# Mutations in an antibody Fv against a bacterial YCII-related domain-containing protein

Target, a bacterial YCII-related domain-containing protein: MLYIIYQEDRDEGAAEIRKQIKPAHLAYLASFESKLVLGGALLAEDGVKRTGSVLILNMGSLAEAEAFSRDEPFRKAGLFKSVKISHMRRGQWNPAAAPATAEGN

Starting Fv, with each chain numbered sequentially: VH: QITLKESGPTLVKPTQTLTLTCTFSGFSLSSANIEISWIRQPPGKALEWLASIDYDDDKDNNPSLKSRLTVTKDTSKNQVVLTMTNMDPVDTATYYCARSNNGLLGIGAFDIWGQGTLVTVSS VL: DIQMTQSPSSLSTSVGDRVTITCRASQDVKFVVAWYQQKPGKAPKLLIYAAKRLESGVASRFSGSGSGTDFTFTISSLQPEDVATYFCQQQYDHSYTFGQGTKLEIK

In silico complex, binder last:
């Protein structure tokens, strides 16, 4: 079953947490490579400052998605001021529309 | 075909600053999760990671080298530049640039390496 | 820094033999370990990443296993072209440390 996790960074100190915790965060995501459908940073209008992140996961239940999120290194370090998890269905799917760069340009 | 090539001086004097350029082709640093690193190897010894820079300008330096290292990029020229201050004869090594992919299927590895350039630090 | 300790430091064996090299991390690195082959005068070549995944284009006689602190690299049947130095590496922390290497020779 698909779940979206939408996360917003805390107002202050987020950049420092992201830099310190980044290696552990990347390893955590890679340990779920068979379940992680999409992951990416949310950006401010300047296209540079990170303001949060989005993950789409294929999990067996909401409880599994919540456990994943609870144990995730950025979240454990207090990076996010809000975390929302929703059950979802894939409707439209066209990854070829963003083939070139990380921002789809 | 993906390539990386190191360029710069092959001989420097003690206390001088070393500047090396990694020029790459066949990929872009604007691709997600791509990172360029500098690694060195003294003759007959182990590899030592020096510094990294990724597509969004996130930088890491080897903590054991203090603040001797600066890494910068020019994405439009497909270049990454290493600057290392206060060179000493113990810094004599082959210097490599290498690519890693921090995505799910490439994590924790340098998949493409340059040929390396020997830098000798001697009076 | 997380230290990576390889064993043995050198190894001499026969064509067709099974080769085993181990690497121990001083701290838990999960599965974030790679293995490289390096021939004299050449850059390292990636063989194994994420402890057990075979890099594209690498012969199937090479394999890796382990997690946490103990990792093993195996050549199932040694070939003449496998004479090289082999390195493990972790990228779980900011130090990105390599093992000291294992020199493999044919006797």
């Amino acid at each position: 079953m698909l779940y979206i996790i939408y996360q917003e960074d805390r107002d202050e100190g987020a950049a420092e947490i992201r830099k310190q915790i980044k290696p552990a965060h990347l390893a955590y995501l890679a340990s779920f490579e068979s379940k992680l459908v999409l992951g990416g940073a949310l950006l401010a209008e300047d296209g540079v400052k990170r303001t949060g992140s989005v993950l789409i996961l294929n999990m067996g239940s909401l409880a599994e998605a919540e456990a994943f999120s609870r144990d995730e290194p950025f979240r454990k370090a207090g990076l996010f001021k809000s975390v929302k998890i929703s059950h979802m269905r894939r409707g439209q799917w066209n990854p070829a529309a963003a083939p070139a760069t990380a921002e789809g340009n | 075909q993906i390539t990386l090539k190191e360029s710069g001086p092959t001989l420097v004097k003690p206390t001088q600053t070393l500047t090396l350029t990694c020029t790459f082709s066949g990929f872009s640093l604007s691709s997600a999760n791509i990172e360029i690193s500098w690694i060195r190897q003294p003759p007959g010894k182990a590899l030592e990671w020096l510094a990294s820079i990724d597509y969004d300008d996130d930088k890491d330096n080897n903590p054991s080298l203090k603040s001797r290292l600066t890494v910068t990029k020019d994405t439009s020229k497909n270049q990454v530049v290493l600057t290392m201050t206060n060179m000493d004869p113990v810094d004599t090594a082959t210097y490599y640039c290498a690519r890693s992919n921090n995505g799910l299927l490439g994590i924790g590895a340098f998949d493409i390496w340059g040929q390396g350039t020997l830098v000798t630090v001697s009076s | 820094d997380i230290q990576m300790t390889q064993s043995p430091s050198s190894l001499s064996t026969s064509v067709g033999d099974r080769v085993t090299i181990t690497c121990r991390a001083s701290q838990d690195v999960k599965f974030v370990v790679a293995w490289y082959q390096q021939k004299p005068g050449k850059a390292p070549k990636l063989l194994i990443y994420a402890a057990k995944r075979l890099e594209s284009g690498v012969a199937s006689r090479f394999s890796g296993s382990g997690s946490g602190t103990d990792f093993t690299f195996t050549i199932s049947s040694l070939q003449p072209e496998d004479v090289a130095t082999y390195f493990c590496q972790q990228q779980y922390d900011h130090s990105y440390t390599f093992g000291q290497g294992t020199k493999l020779e044919i006797k």

All structures and binding outcomes described here were computed rather than measured.

## VL R53S

VL R53, in CDR-L2, formed a salt bridge with E33 in a target loop. Replacing it with serine gave a variant that ranked worse, so the starting design remained the current lead. The variant could not be placed reliably on the target. Serine is short and neutral, and the loss of a positive partner for the glutamate was a likely cause.

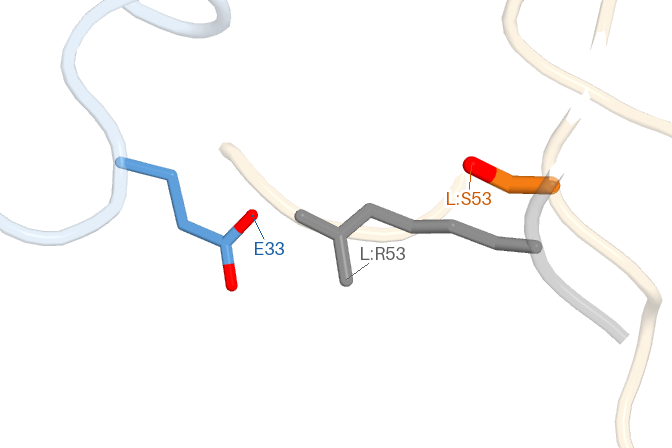
VL R53S near target E33, with the old side chain in gray, the new one in orange and the target in blue. Each close-up shows one of several predicted models, with close polar atoms joined by dashes; some don't hold up in repeat predictions, and the text doesn't count them.

## VH L104Y

This mutation put tyrosine in place of a CDR-H3 leucine that nestled against target L29, A30, E33 and L36, where a helix gives way to a loop. The variant ranked far worse and was dropped. Its binding geometry was uncertain, but a largely nonpolar site that suited leucine may have had no room for a rigid ring with a polar tip.

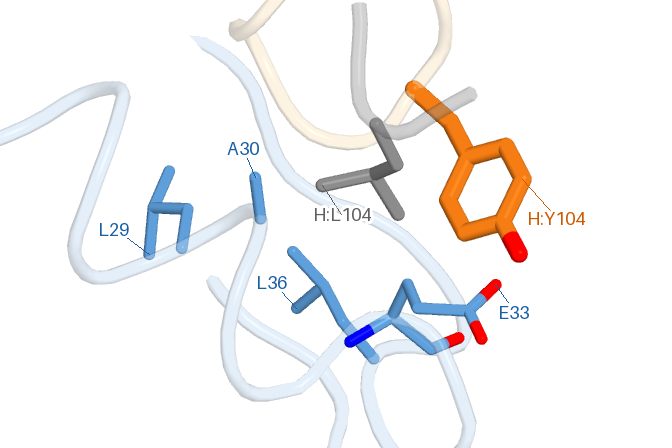
VH L104Y superimposed on the earlier design's pose, with target L29, A30, E33 and L36.

## VH N102V

VH N102, also in CDR-H3, lay against L26 of the target helix. With valine here, the design ranked far worse and was set aside. No dependable model of the complex emerged. Although valine might seem a natural partner for leucine, its branching near the backbone, or the loss of the amide, may have disturbed the shape of CDR-H3.

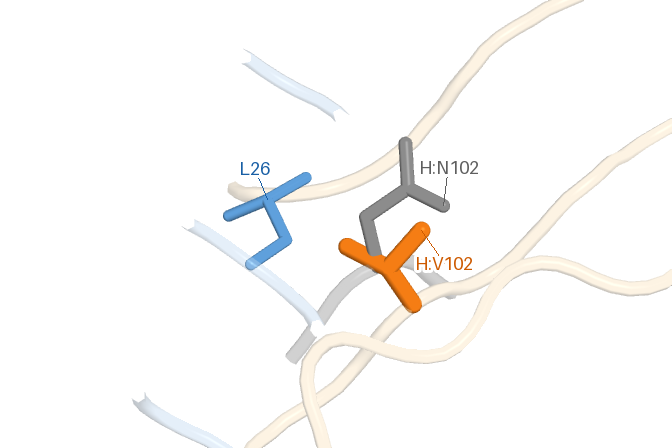
VH N102V beside target L26.

## VH S30D and VH D60N

In CDR-H1, VH S30 shared a backbone-to-backbone hydrogen bond with target A102, while in CDR-H2, VH D60 formed a salt bridge with target K19. Mutating them to aspartate and asparagine left the ranking about the same, and neither mutation was kept.

VH D30 preserved the backbone bond, which needs no particular side chain, and also rested against target T101. VH N60 held target K19 through a hydrogen bond. This suggested that the charge at VH position 60 was dispensable, although opposing effects of the two mutations could have cancelled.

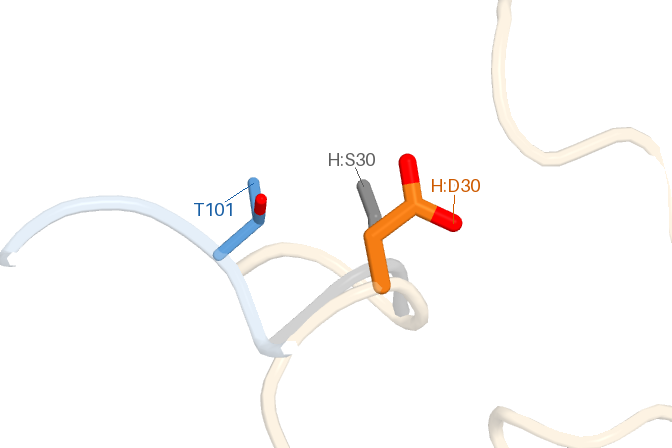
VH S30D next to target T101.

## VH I107M

Methionine replaced VH I107, a CDR-H3 residue that covered target L26 and A30. The variant ranked about level with the current lead and was not adopted. VH M107 packed against target A30 but not L26, and VH N102 also lost its packing on that leucine. The position apparently tolerated a more flexible hydrophobic side chain of similar size.

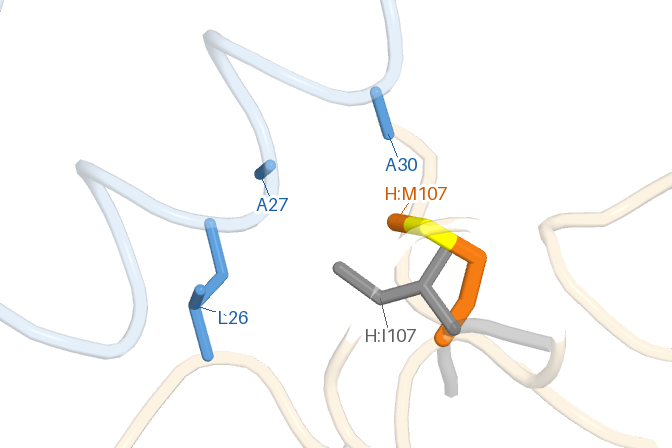
VH I107M with target L26, A27 and A30.

## VH S31T

VH S31, in CDR-H1, only grazed the target loop residues A100 and A102. The threonine variant ranked better and became the current lead. VH T31 brushed the same residues and target T101 as well, a difference too faint to explain the gain. Threonine keeps the hydroxyl and adds a methyl group, which may have steadied CDR-H1.

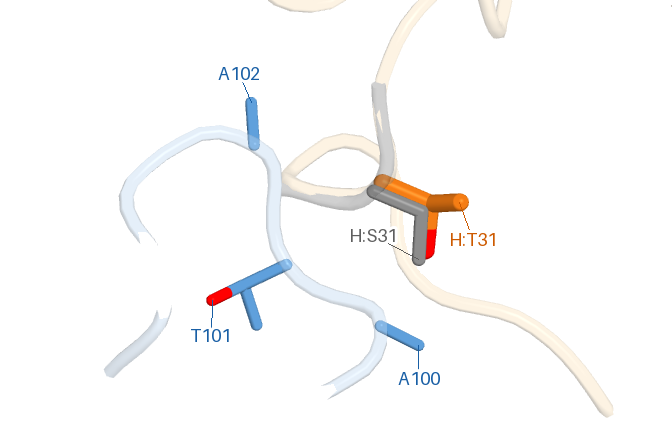
VH S31T alongside target A100, T101 and A102.

## VH D60Y

Tyrosine took the place of VH D60, the CDR-H2 aspartate paired with target K19. This variant ranked better, and the mutation joined VH S31T in the current lead.

VH Y60 packed against target K19 and hydrogen-bonded to its backbone. The neighboring charges also rearranged: VH D56 gained a salt bridge to target K22, and VH D58 exchanged its bridge to target K19 for one to R50. VH N102 no longer packed on target L26. A lysine offers a long hydrocarbon stem as well as a charge, and the gain plausibly came from laying a ring against it, perhaps helped by the new ion pairs.

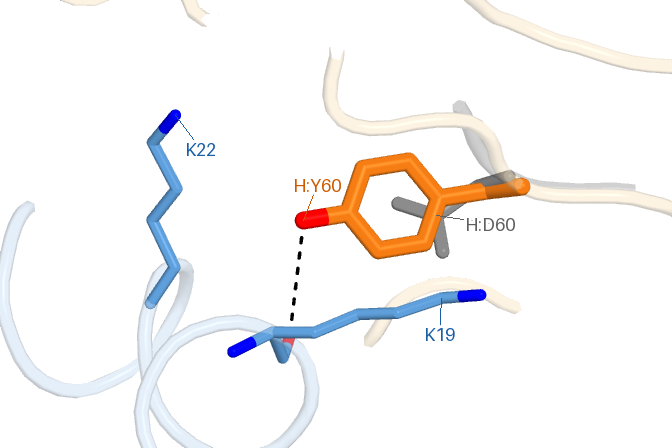
VH D60Y with target K19 and K22.

## VH L104D and VL Y92D

Aspartate replaced both VH L104, which sat against target L29, A30, E33 and L36, and VL Y92 of CDR-L3, which lay over target A24 and A27. The pair ranked far worse and was discarded.

VH D104 made no lasting contact with the target, and VL D92 merely skimmed target P23. Carboxylates are costly to bury against nonpolar surfaces, and target E33 may also have repelled VH D104. The loss could not be divided between the two mutations.

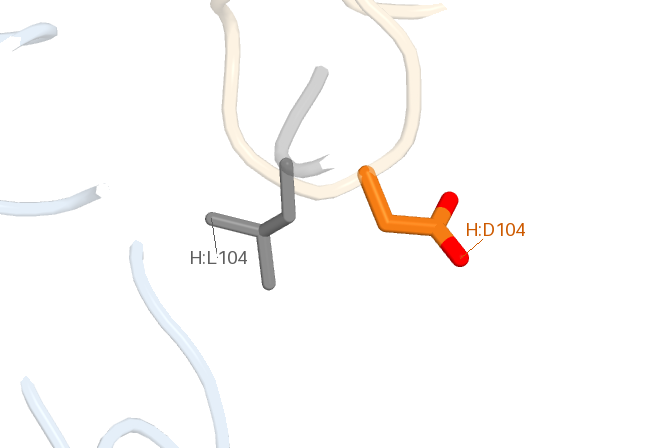
VH L104D, with the old binder superimposed on the new pose and no target residue near enough to draw.

## VH N33G

VH N33, a CDR-H1 residue in marginal contact with target L26, was reduced to glycine. The result ranked far worse, and the current lead stood. VH G33 had no persistent target contact, but losing so light a touch hardly accounted for the drop. The asparagine may have supported the surrounding binder loops, or glycine may have made the backbone too flexible.

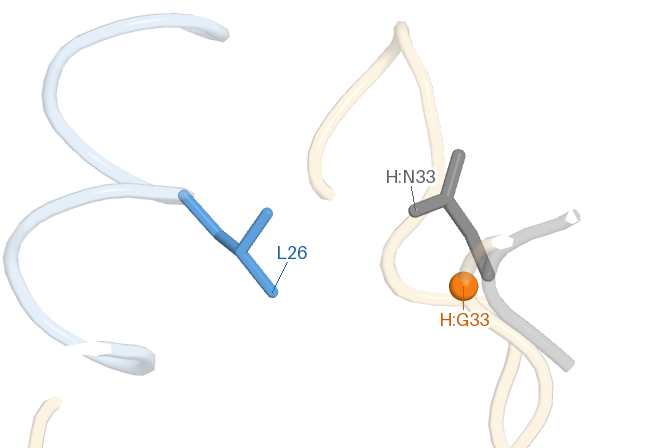
VH N33G near target L26.

## VH D54W

VH D54, in CDR-H2, formed a salt bridge with target K22. Tryptophan at this position ranked worse and was not carried forward.

The indole lay against target K22 and L26, and VH L105 gained packing on target A30. However, VH D56 lost its packing on target R50, as did VH L104 on target L29. The added nonpolar contact probably failed to repay the lost ion pair and the shifts needed to fit a bulky ring.

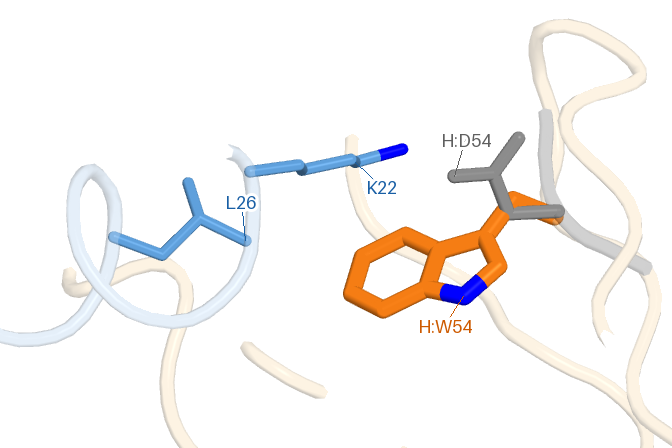
VH D54W with target K22 and L26.

## VH N33S and VH Y60T

Serine replaced VH N33, at the edge of target L26, and threonine replaced VH Y60, which packed on target K19 and bonded to its backbone. Together they ranked far worse, leaving the current lead unchanged.

VH S33 had no stable target contact, and VH T60 scarcely reached target K19. VH D56 lost its bridge to target K22 and its packing on R50, although VH N102 settled back onto target L26. Threonine was probably too short to do the tyrosine's work, but the earlier glycine variant suggested that removing VH N33 could be costly by itself.

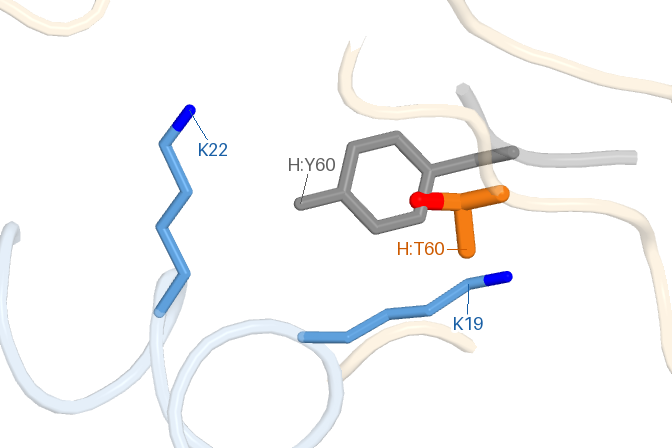
VH Y60T near target K19 and K22.

## VH D56E and VH L105I

VH D56, in CDR-H2, bridged to target K22 and R50 and packed against the arginine, while VH L105, in CDR-H3, leaned on target E33. A variant with glutamate and isoleucine at these positions ranked better, and both mutations entered the current lead.

Each new residue kept its predecessor's contacts, and VL H94 lost its packing on target P23, so the contacts did not explain the improvement. Glutamate's extra reach may have eased the salt-bridge geometry, or isoleucine may have stiffened CDR-H3. Neither was tested alone.

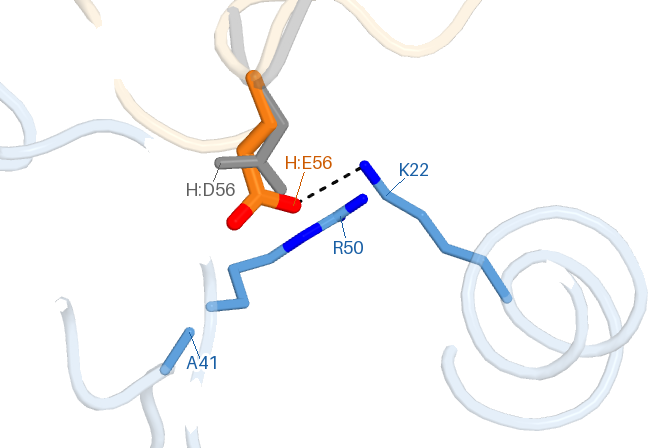
VH D56E with target K22, A41 and R50.

## VL H94T

VL H94, in CDR-L3, now rested on target Q20. Changing it to threonine made little difference to the ranking, and the histidine stayed. VL T94 contacted both target Q20 and P23, and VH D58 gained packing on target K22. The position seemed to accept either polar side chain, with no evident reward for the additional contact.

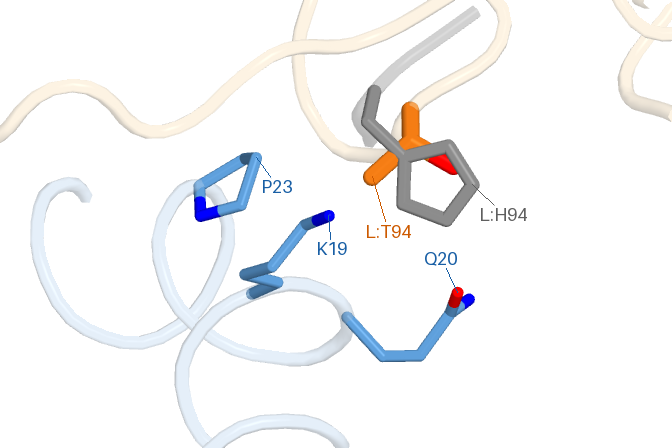
VL H94T beside target K19, Q20 and P23.

## VH Y60D and VH L104I

This variant returned VH Y60, the partner of target K19, to aspartate and put isoleucine at VH L104, which touched target L29, E33 and L36. It ranked far worse and was rejected.

VH D60 only brushed target K19, without restoring the original salt bridge, and VH I104 found no consistent contact. Elsewhere, VH I105 met target A30, while VL H94 packed on target P23 and hydrogen-bonded to the backbone of K19. Undoing a favorable mutation probably contributed, and isoleucine's different branching may have fitted the leucine site poorly, but the effects were not separable.

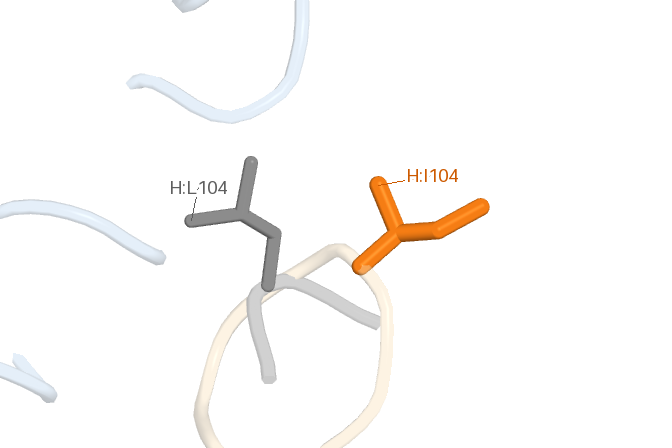
VH L104I, with the previous binder overlaid on the new pose and no target residue within drawing range.

## VH N102W

In the current lead, VH N102 made only glancing contact with target L26. Its tryptophan variant ranked worse, so asparagine was retained.

The ring packed on target P23 and L26, but VH I107 lost its packing on target L26, VH I105 lost target E33, and VL H94 moved from target Q20 to P23. Tryptophan appeared to gain contact at its neighbors' expense. As with valine, a hydrophobic replacement may have upset a loop arrangement that asparagine supported.

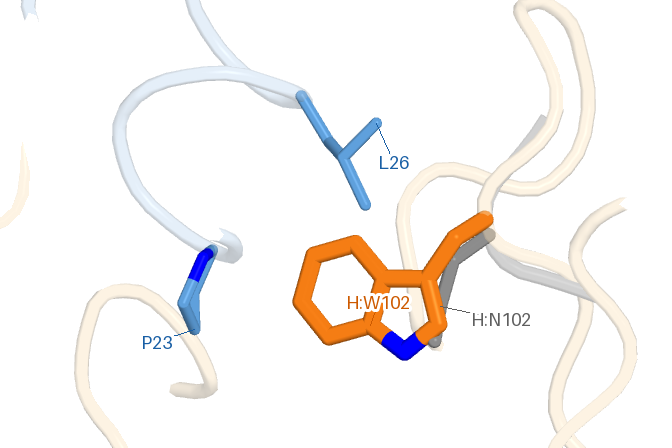
VH N102W with target P23 and L26.

## VH D58Y

Tyrosine replaced VH D58, the CDR-H2 aspartate that formed salt bridges with target K22 and R50. The variant ranked worse than the current lead and was not kept.

VH Y58 spread across target R18, K19, K22 and R50 and hydrogen-bonded to R50. VH E56 gained a backbone hydrogen bond to that same arginine, while VL F31 in CDR-L1 lost its packing on target A27. Amid so many basic residues, a negative charge was probably worth more than a broad neutral surface.

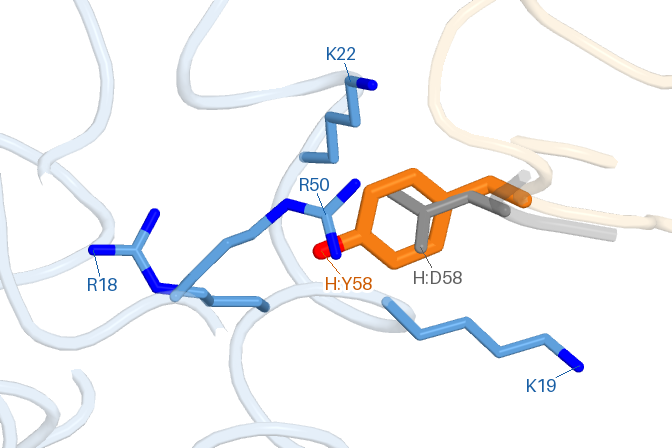
VH D58Y among target R18, K19, K22 and R50.

## The resulting design

The best design overall carried VH S31T, D56E, D60Y and L105I, with VL unchanged. It ranked far better than the starting Fv, and its interface was predicted with confidence.

Final Fv: VH: QITLKESGPTLVKPTQTLTLTCTFSGFSLSTANIEISWIRQPPGKALEWLASIDYEDDKYNNPSLKSRLTVTKDTSKNQVVLTMTNMDPVDTATYYCARSNNGLIGIGAFDIWGQGTLVTVSS VL: DIQMTQSPSSLSTSVGDRVTITCRASQDVKFVVAWYQQKPGKAPKLLIYAAKRLESGVASRFSGSGSGTDFTFTISSLQPEDVATYFCQQQYDHSYTFGQGTKLEIK

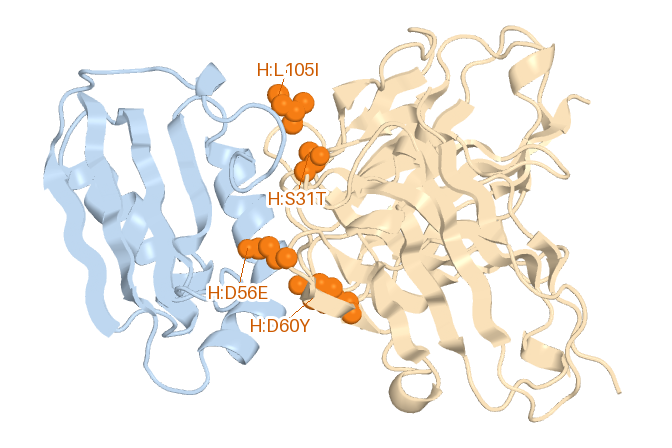
The whole final complex, with the target in pale blue, the binder in pale orange and the side chains that differ from the start as orange spheres.

## What this target wants from a binder

The predictions favored acidic side chains at VH positions 54, 56 and 58, facing the basic patch formed by target K22 and R50. Aromatic replacements at VH 54 or 58 ranked worse despite making new contacts. At VH 60 the preference was reversed, with tyrosine against target K19 outranking the aspartate and its salt bridge.

Along the target helix and the loop after it, the modelled interface relied on nonpolar packing by VH L104, VH I107, VL F31 and VL Y92, with VH I105 against target E33 and VL R53 supplying a positive partner for that glutamate. Methionine was tolerated at VH 107, as was threonine at VL 94. Near target A100 to A102, the predictions favored threonine at VH 31, beside the backbone hydrogen bond from VH 30.

The predictions argued most strongly for keeping leucine at VH 104 and asparagine at VH 33 and 102. Every variant that altered one of them ranked worse or far worse, although several carried a second mutation. The two asparagines made little contact with the target, yet probably helped to shape the loops that bore the interface.